# Fitting a nanobody to a helical protein surface

A helical surface that mixes oily side chains with charged and polar ones poses an awkward chemical problem. A binder has to cover the hydrophobic parts while compensating the polar groups for any water it displaces. This site on disks large-associated protein 4-like, from *Macrobrachium*, presented such a mixture.

Target sequence: METRTKEIEQEKDGSLFLRIVEKEVTELRELINTAESDLGTFGDQVSEEVQGKVLAAIGKARLLSSQKIEQFRGLCQQNIDGPKGDEPAIIAADLAGFWDMVSIQVDNVRQLFKEVGDLKNKG

Starting nanobody: QVQLQESGGGLVQAGGSLRLSCTVSGRIFEDSDWGWFRQAAGKGREFVAAMSWDDGEPYHTDSVKGRFTISKDSAKNTMYLQMNSLKPEDTAVYYCAHLAGPSDRNKNKAYLNWGQGTQVTVSS

Every structure and binding effect described here came from computation, with nothing measured at the bench. Residues are numbered sequentially along each chain, without an antibody numbering scheme. Each round modified the best design so far, and only improvements were carried forward.

## Round 1: Positions 52 and 59

Changing serine 52 to tryptophan and tyrosine 59 to asparagine, both in the CDR2 loop, gave a poorer predicted binder. Ser52 had only grazed the target's Gln105, whereas Tyr59 had lain against Met101 and Gln105 and hydrogen-bonded to the latter. The variant could not be placed reliably, so lost packing at 59 and added bulk at 52 both remained possible causes.

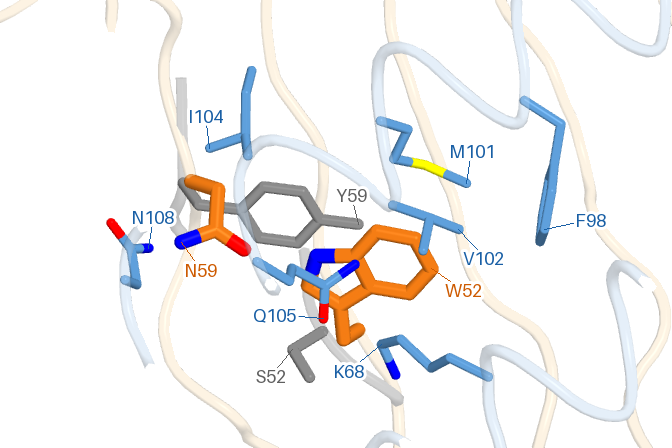
Serine 52 to tryptophan and tyrosine 59 to asparagine, overlaid on the earlier pose, with old side chains gray, new ones orange and target residues, including Met101 and Gln105, blue. These views use one predicted model apiece and draw its polar contacts as dashes; the text counts only contacts that most of the models share.

## Round 2: Position 109

Lysine 109 to glycine, in CDR3, was predicted to be deleterious. The lysine had formed a salt bridge with Glu87 in a target loop. No dependable pose emerged, but glycine cannot supply that charge and may also have loosened CDR3.

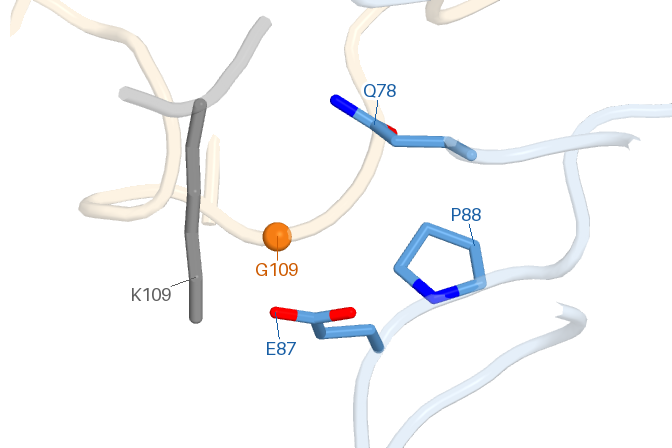
Lysine 109 to glycine, overlaid on the earlier pose near target Gln78 and Glu87.

## Round 3: Position 111

Tyrosine 111 to methionine, in CDR3, was predicted to be beneficial and was kept. The tyrosine had just brushed target Leu75, and methionine made no lasting contact. Nearby, however, the binder's Leu99 gained packing against target Gln71, and its Leu112 against Leu75. The benefit was probably indirect, with a flexible side chain letting the loop settle more closely.

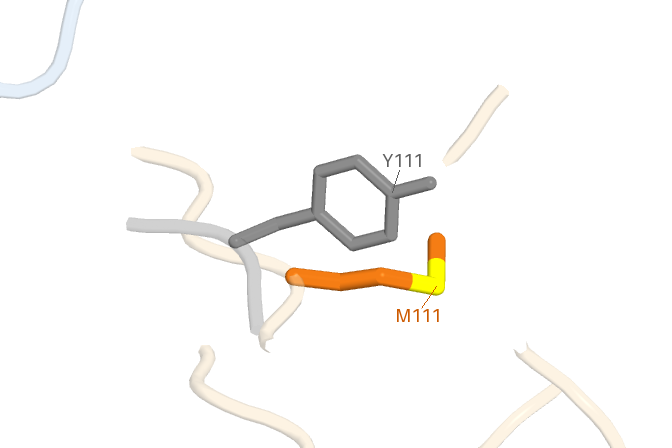
Tyrosine 111 to methionine, with no target residue near enough to draw.

## Round 4: Positions 100 and 110

With alanine 100 to serine and alanine 110 to threonine, the nanobody was predicted to bind far worse. In CDR3, Ala100 had skimmed target Gln71, while Ala110 had rested on Leu75 and made a backbone hydrogen bond to Gln78. The new hydroxyls may have been costly to bury, though there was no trustworthy pose to confirm this.

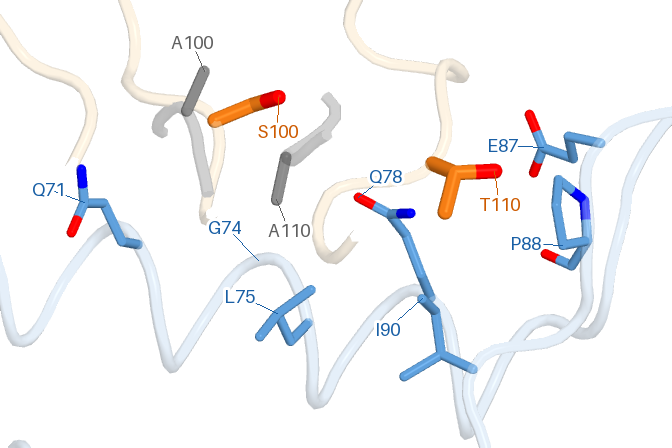
Alanine 100 to serine and alanine 110 to threonine, overlaid on the earlier pose near target Gln71, Leu75 and Gln78.

## Round 5: Position 50

Alanine 50 to valine, in CDR2, was predicted to be neutral and was not kept. Valine reached target Met101, where alanine had made no stable contact, but the binder's Asp33 and Tyr59 lost their packing on that methionine. Tyr59 also gave up its hydrogen bond to target Gln105 while gaining contact with Asn108. The gains and losses apparently cancelled.

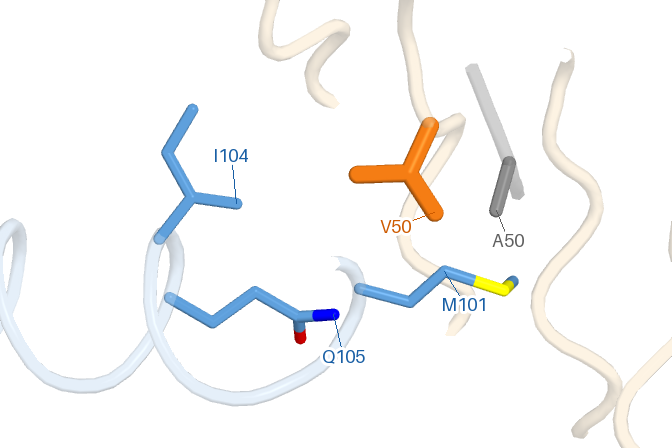
Alanine 50 to valine beside target Met101, Ile104 and Gln105.

## Round 6: Positions 55 and 109

Aspartate 55 to glycine with lysine 109 to glutamate produced a far poorer predicted binder. Asp55 in CDR2 had paired with target Lys60, and Lys109 with target Glu87, despite the like charge of nearby Lys84. The variant's pose was uncertain. Removing both salt bridges and placing an acid near Glu87 could explain the large drop.

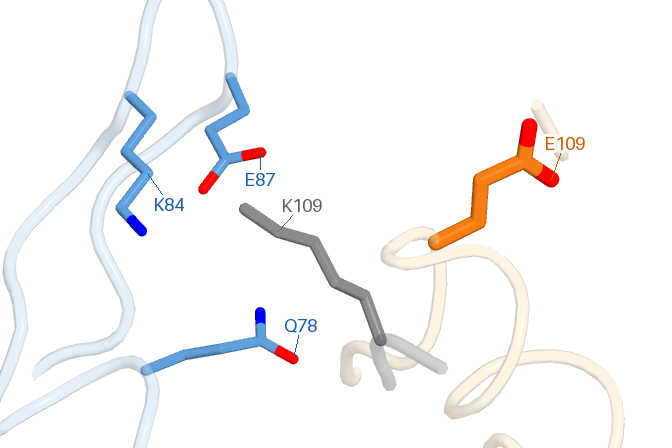
Lysine 109 to glutamate, overlaid on the earlier pose near target Gln78, Lys84 and Glu87.

## Round 7: Position 111

Methionine 111 to histidine was predicted to be harmful. Histidine made glancing contact with target Gln78, where methionine had had no steady partner, but the binder's framework Phe37 lost its packing on target Met101. Since tyrosine had also fared worse than methionine, a rigid ring may suit this position poorly.

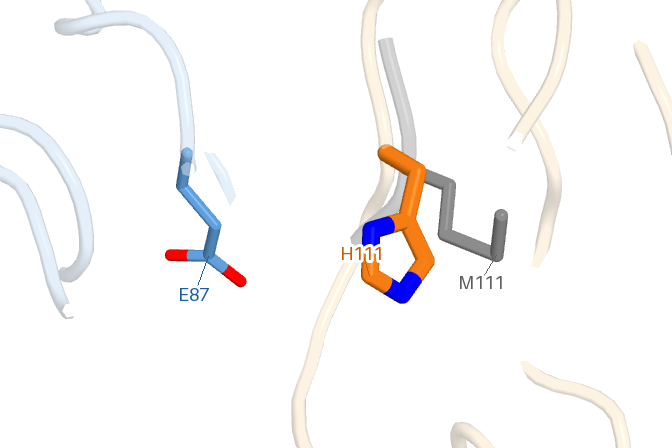
Methionine 111 to histidine near target Glu87.

## Round 8: Position 112

Changing leucine 112 to methionine, in CDR3, gave a design predicted to bind worse. Leucine had packed against target Leu75, Asp94 and Phe98, and methionine kept all but Leu75. Both side chains are hydrophobic, so leucine's branched shape probably fitted this patch better.

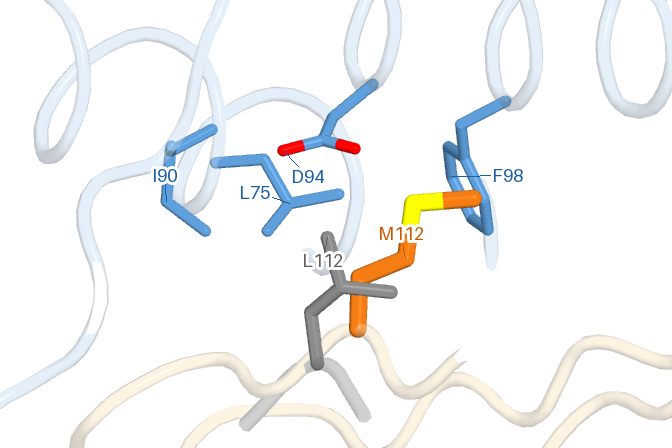
Leucine 112 to methionine among target Leu75, Ile90, Asp94 and Phe98.

## Round 9: Positions 59 and 110

Tyrosine 59 to asparagine, combined with alanine 110 to valine, was predicted to be deleterious. Valine preserved alanine's contacts and added packing on target Gln71 and Gly74. Asparagine only brushed Ile104 and Gln105, losing tyrosine's packing and hydrogen bond. Elsewhere, losses included the salt bridge from binder Asp55 to target Lys60. Together with round 1, this suggested that Tyr59 mattered, although it was never replaced alone.

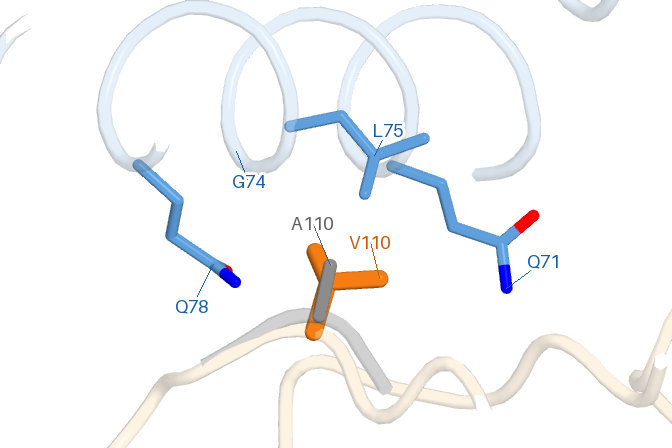
Alanine 110 to valine beside target Gln71, Gly74, Leu75 and Gln78.

## Round 10: Position 52

Serine 52 to arginine made a poorer predicted binder. Serine had lightly touched target Lys68, and arginine found no stable partner. The binder's Phe47 gained a backbone hydrogen bond to target Asp100, but its Trp53 left Gln67 and its Asp55 left Lys60. A long, positive side chain near Lys68 may have displaced CDR2.

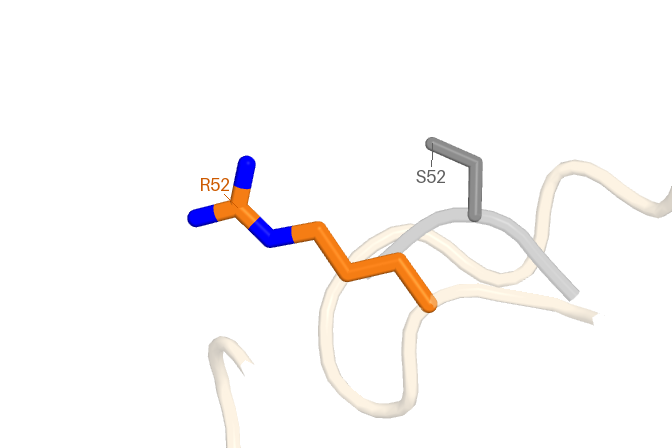
Serine 52 to arginine, with the old binder overlaid on the new pose and no target residue close enough to show.

## Round 11: Position 31

Aspartate 31 to asparagine, in CDR1, was predicted to be harmful. A marginal contact with target Gln71 became a backbone hydrogen bond, so the contacts did not explain the decline.

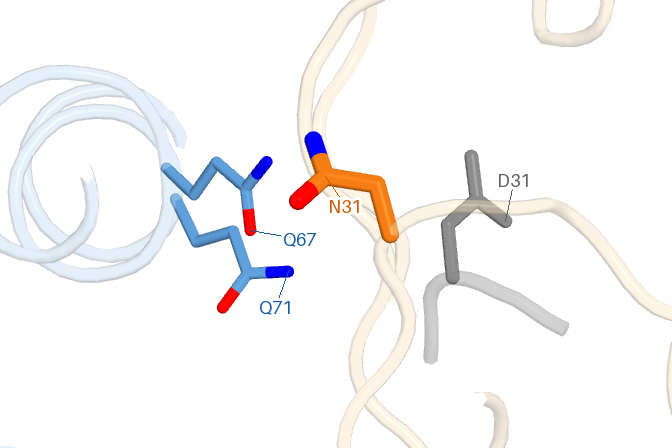
Aspartate 31 to asparagine near target Gln67 and Gln71.

## Round 12: Position 101

After changing glycine 101 to serine in CDR3, the nanobody was predicted to bind worse. Like glycine, serine scarcely reached target Gln71. The binder's Pro102 gained packing on target Glu70, but its Phe37 lost contact with Met101 and its Trp53 with Gln67. The small polar side chain seemed to shift the fit while contributing little itself.

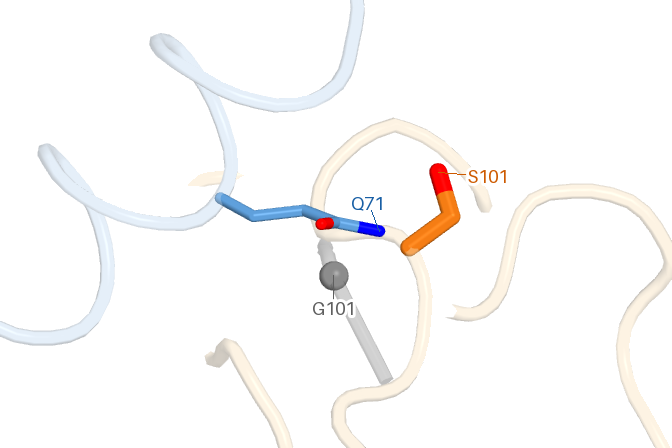
Glycine 101 to serine beside target Gln71.

## Round 13: Position 102

Proline 102 to asparagine was predicted to be deleterious. Proline's faint contact with target Gln71 disappeared, and binder Phe37 and Trp53 again lost their packing on target Met101 and Gln67. The proline ring may have served mainly to hold CDR3 in shape.

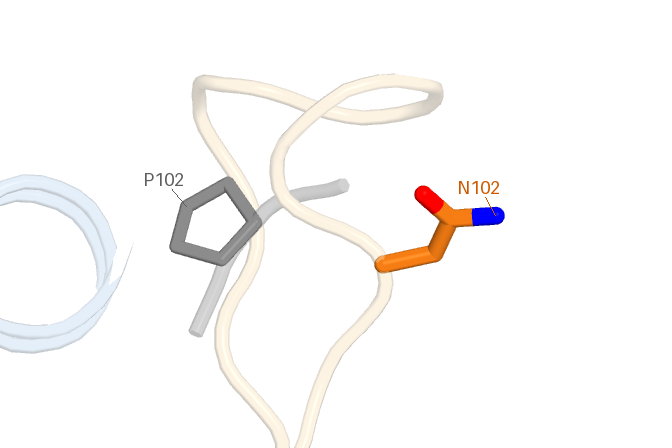
Proline 102 to asparagine, with the old binder overlaid on the new pose and no target residue within drawing range.

## Round 14: Positions 54 and 99

Aspartate 54 to glutamate and leucine 99 to threonine together yielded a poorer predicted binder. Glutamate lost aspartate's packing on target Leu63. Leu99 had spanned target Gln71, Leu75 and Phe98, but threonine reached only Phe98. Binder Asp33 and Trp53 also lost packing. A shorter, more polar residue plausibly covered the hydrophobic patch less well, though either replacement could have been responsible.

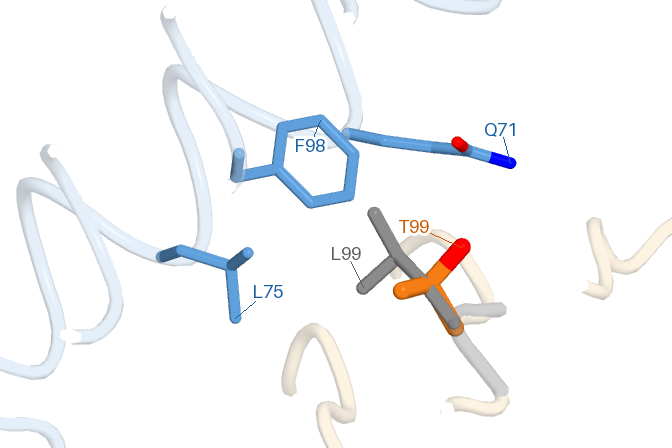
Leucine 99 to threonine facing target Gln71, Leu75 and Phe98.

## Round 15: Positions 33 and 99

Aspartate 33 to serine with leucine 99 to isoleucine was predicted to be helpful, and both joined the best design so far. In CDR1, position 33 traded a salt bridge with target Lys68 and packing on Met101 for a hydrogen bond to Gln71. Isoleucine lost leucine's contact with Gln71 but, unlike threonine, held both Leu75 and Phe98. The binder's Ala97 also gained packing on Phe98. The pair may have given Gln71 a polar partner while keeping the oily patch covered, but their contributions could not be separated.

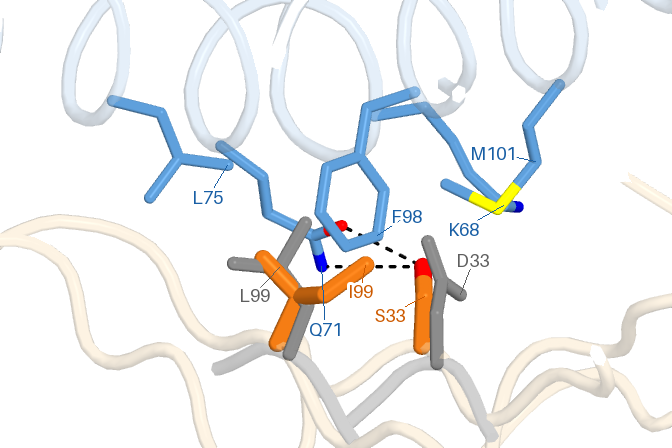
Aspartate 33 to serine and leucine 99 to isoleucine among target Lys68, Gln71, Leu75, Phe98 and Met101.

## Round 16: Positions 59 and 112

The variant carrying tyrosine 59 to proline and leucine 112 to glutamine was predicted to bind far worse. Tyr59 had covered target Met101, Ile104 and Gln105, hydrogen-bonding to the last, while Leu112 had sat against Ile90 and Phe98. No reliable pose was found. Weakening both hydrophobic regions at once was a likely cause, and proline may also have distorted the backbone.

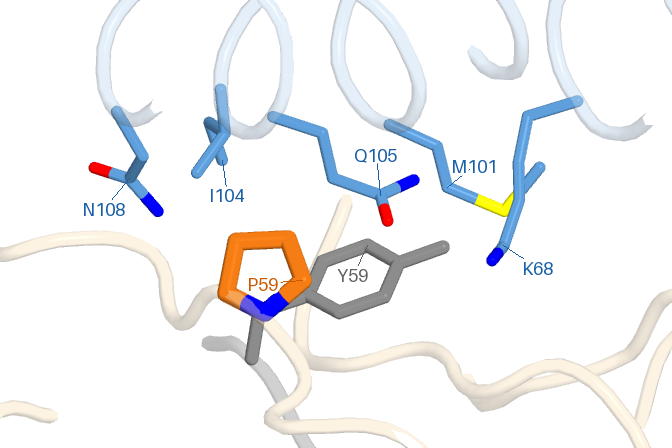
Tyrosine 59 to proline, overlaid on the earlier pose near target Met101, Ile104 and Gln105.

## Round 17: Position 101

Glycine 101 to leucine gave a better predicted binder and was kept. Where glycine had hardly met target Gln71, leucine packed against both Glu70 and Gln71. The binder's Arg45 gained packing and a backbone hydrogen bond with target Asp94, and its Asn108 reached Gln77, while its Ala97 left Phe98 and its Trp114 left Asp94. Glutamate and glutamine have hydrocarbon stems beneath their polar tips, which leucine could probably cover and the shorter serine could not.

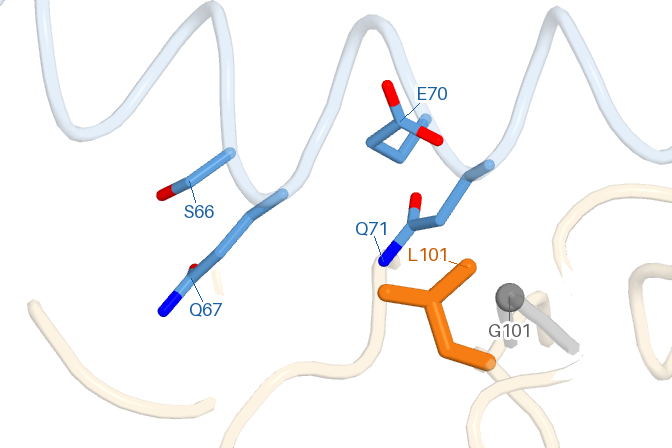
Glycine 101 to leucine beside target Ser66, Gln67, Glu70 and Gln71.

## The resulting design

The overall best design combined aspartate 33 to serine, leucine 99 to isoleucine, glycine 101 to leucine and tyrosine 111 to methionine. It was predicted to bind far better than the starting nanobody, with a confidently modelled interface.

Final sequence: QVQLQESGGGLVQAGGSLRLSCTVSGRIFEDSSWGWFRQAAGKGREFVAAMSWDDGEPYHTDSVKGRFTISKDSAKNTMYLQMNSLKPEDTAVYYCAHIALPSDRNKNKAMLNWGQGTQVTVSS

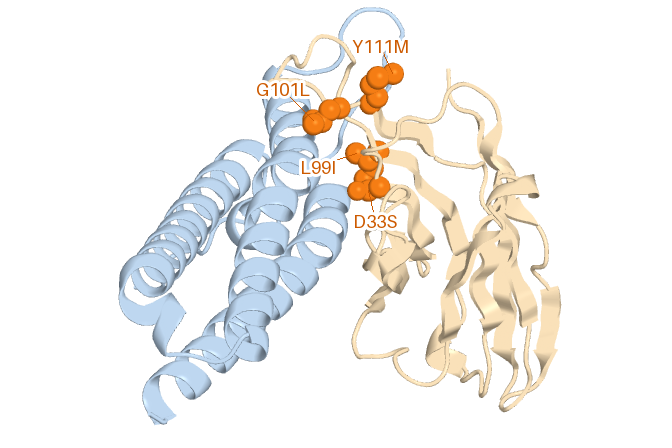
The whole final complex, with the target pale blue, the binder pale orange and side chains that differ from the start as orange spheres.

## What this target wants from a binder

The predictions favored hydrophobic cover over the target's Leu75, Phe98, Met101 and Ile104. The binder's branched Ile99 and Leu112 covered Leu75 and Phe98, helped by Ala110 and Trp114. Its aromatic Phe37, Phe47 and Tyr59 gathered around Met101, with the latter two extending to Ile104.

Around that core, they favored a positive side chain at binder position 109 for target Glu87, and leucine at 101 against Glu70 and Gln71. Hydrogen bonds ran from binder Ser33 to target Lys68 and Gln71, from Tyr59 to Gln105, and from the Ala110 backbone to Gln78, while Arg45 formed a salt bridge with Asp94. Methionine at 111 and proline at 102 were preferred despite little direct contact.

The predictions argued against removing or reversing the charge at 109 and against bulky residues at 52. More tentatively, because these replacements came in pairs, they disfavored losing the ring at 59 or putting polar side chains at 99, 110 or 112, where the binder met the target's hydrophobic patch.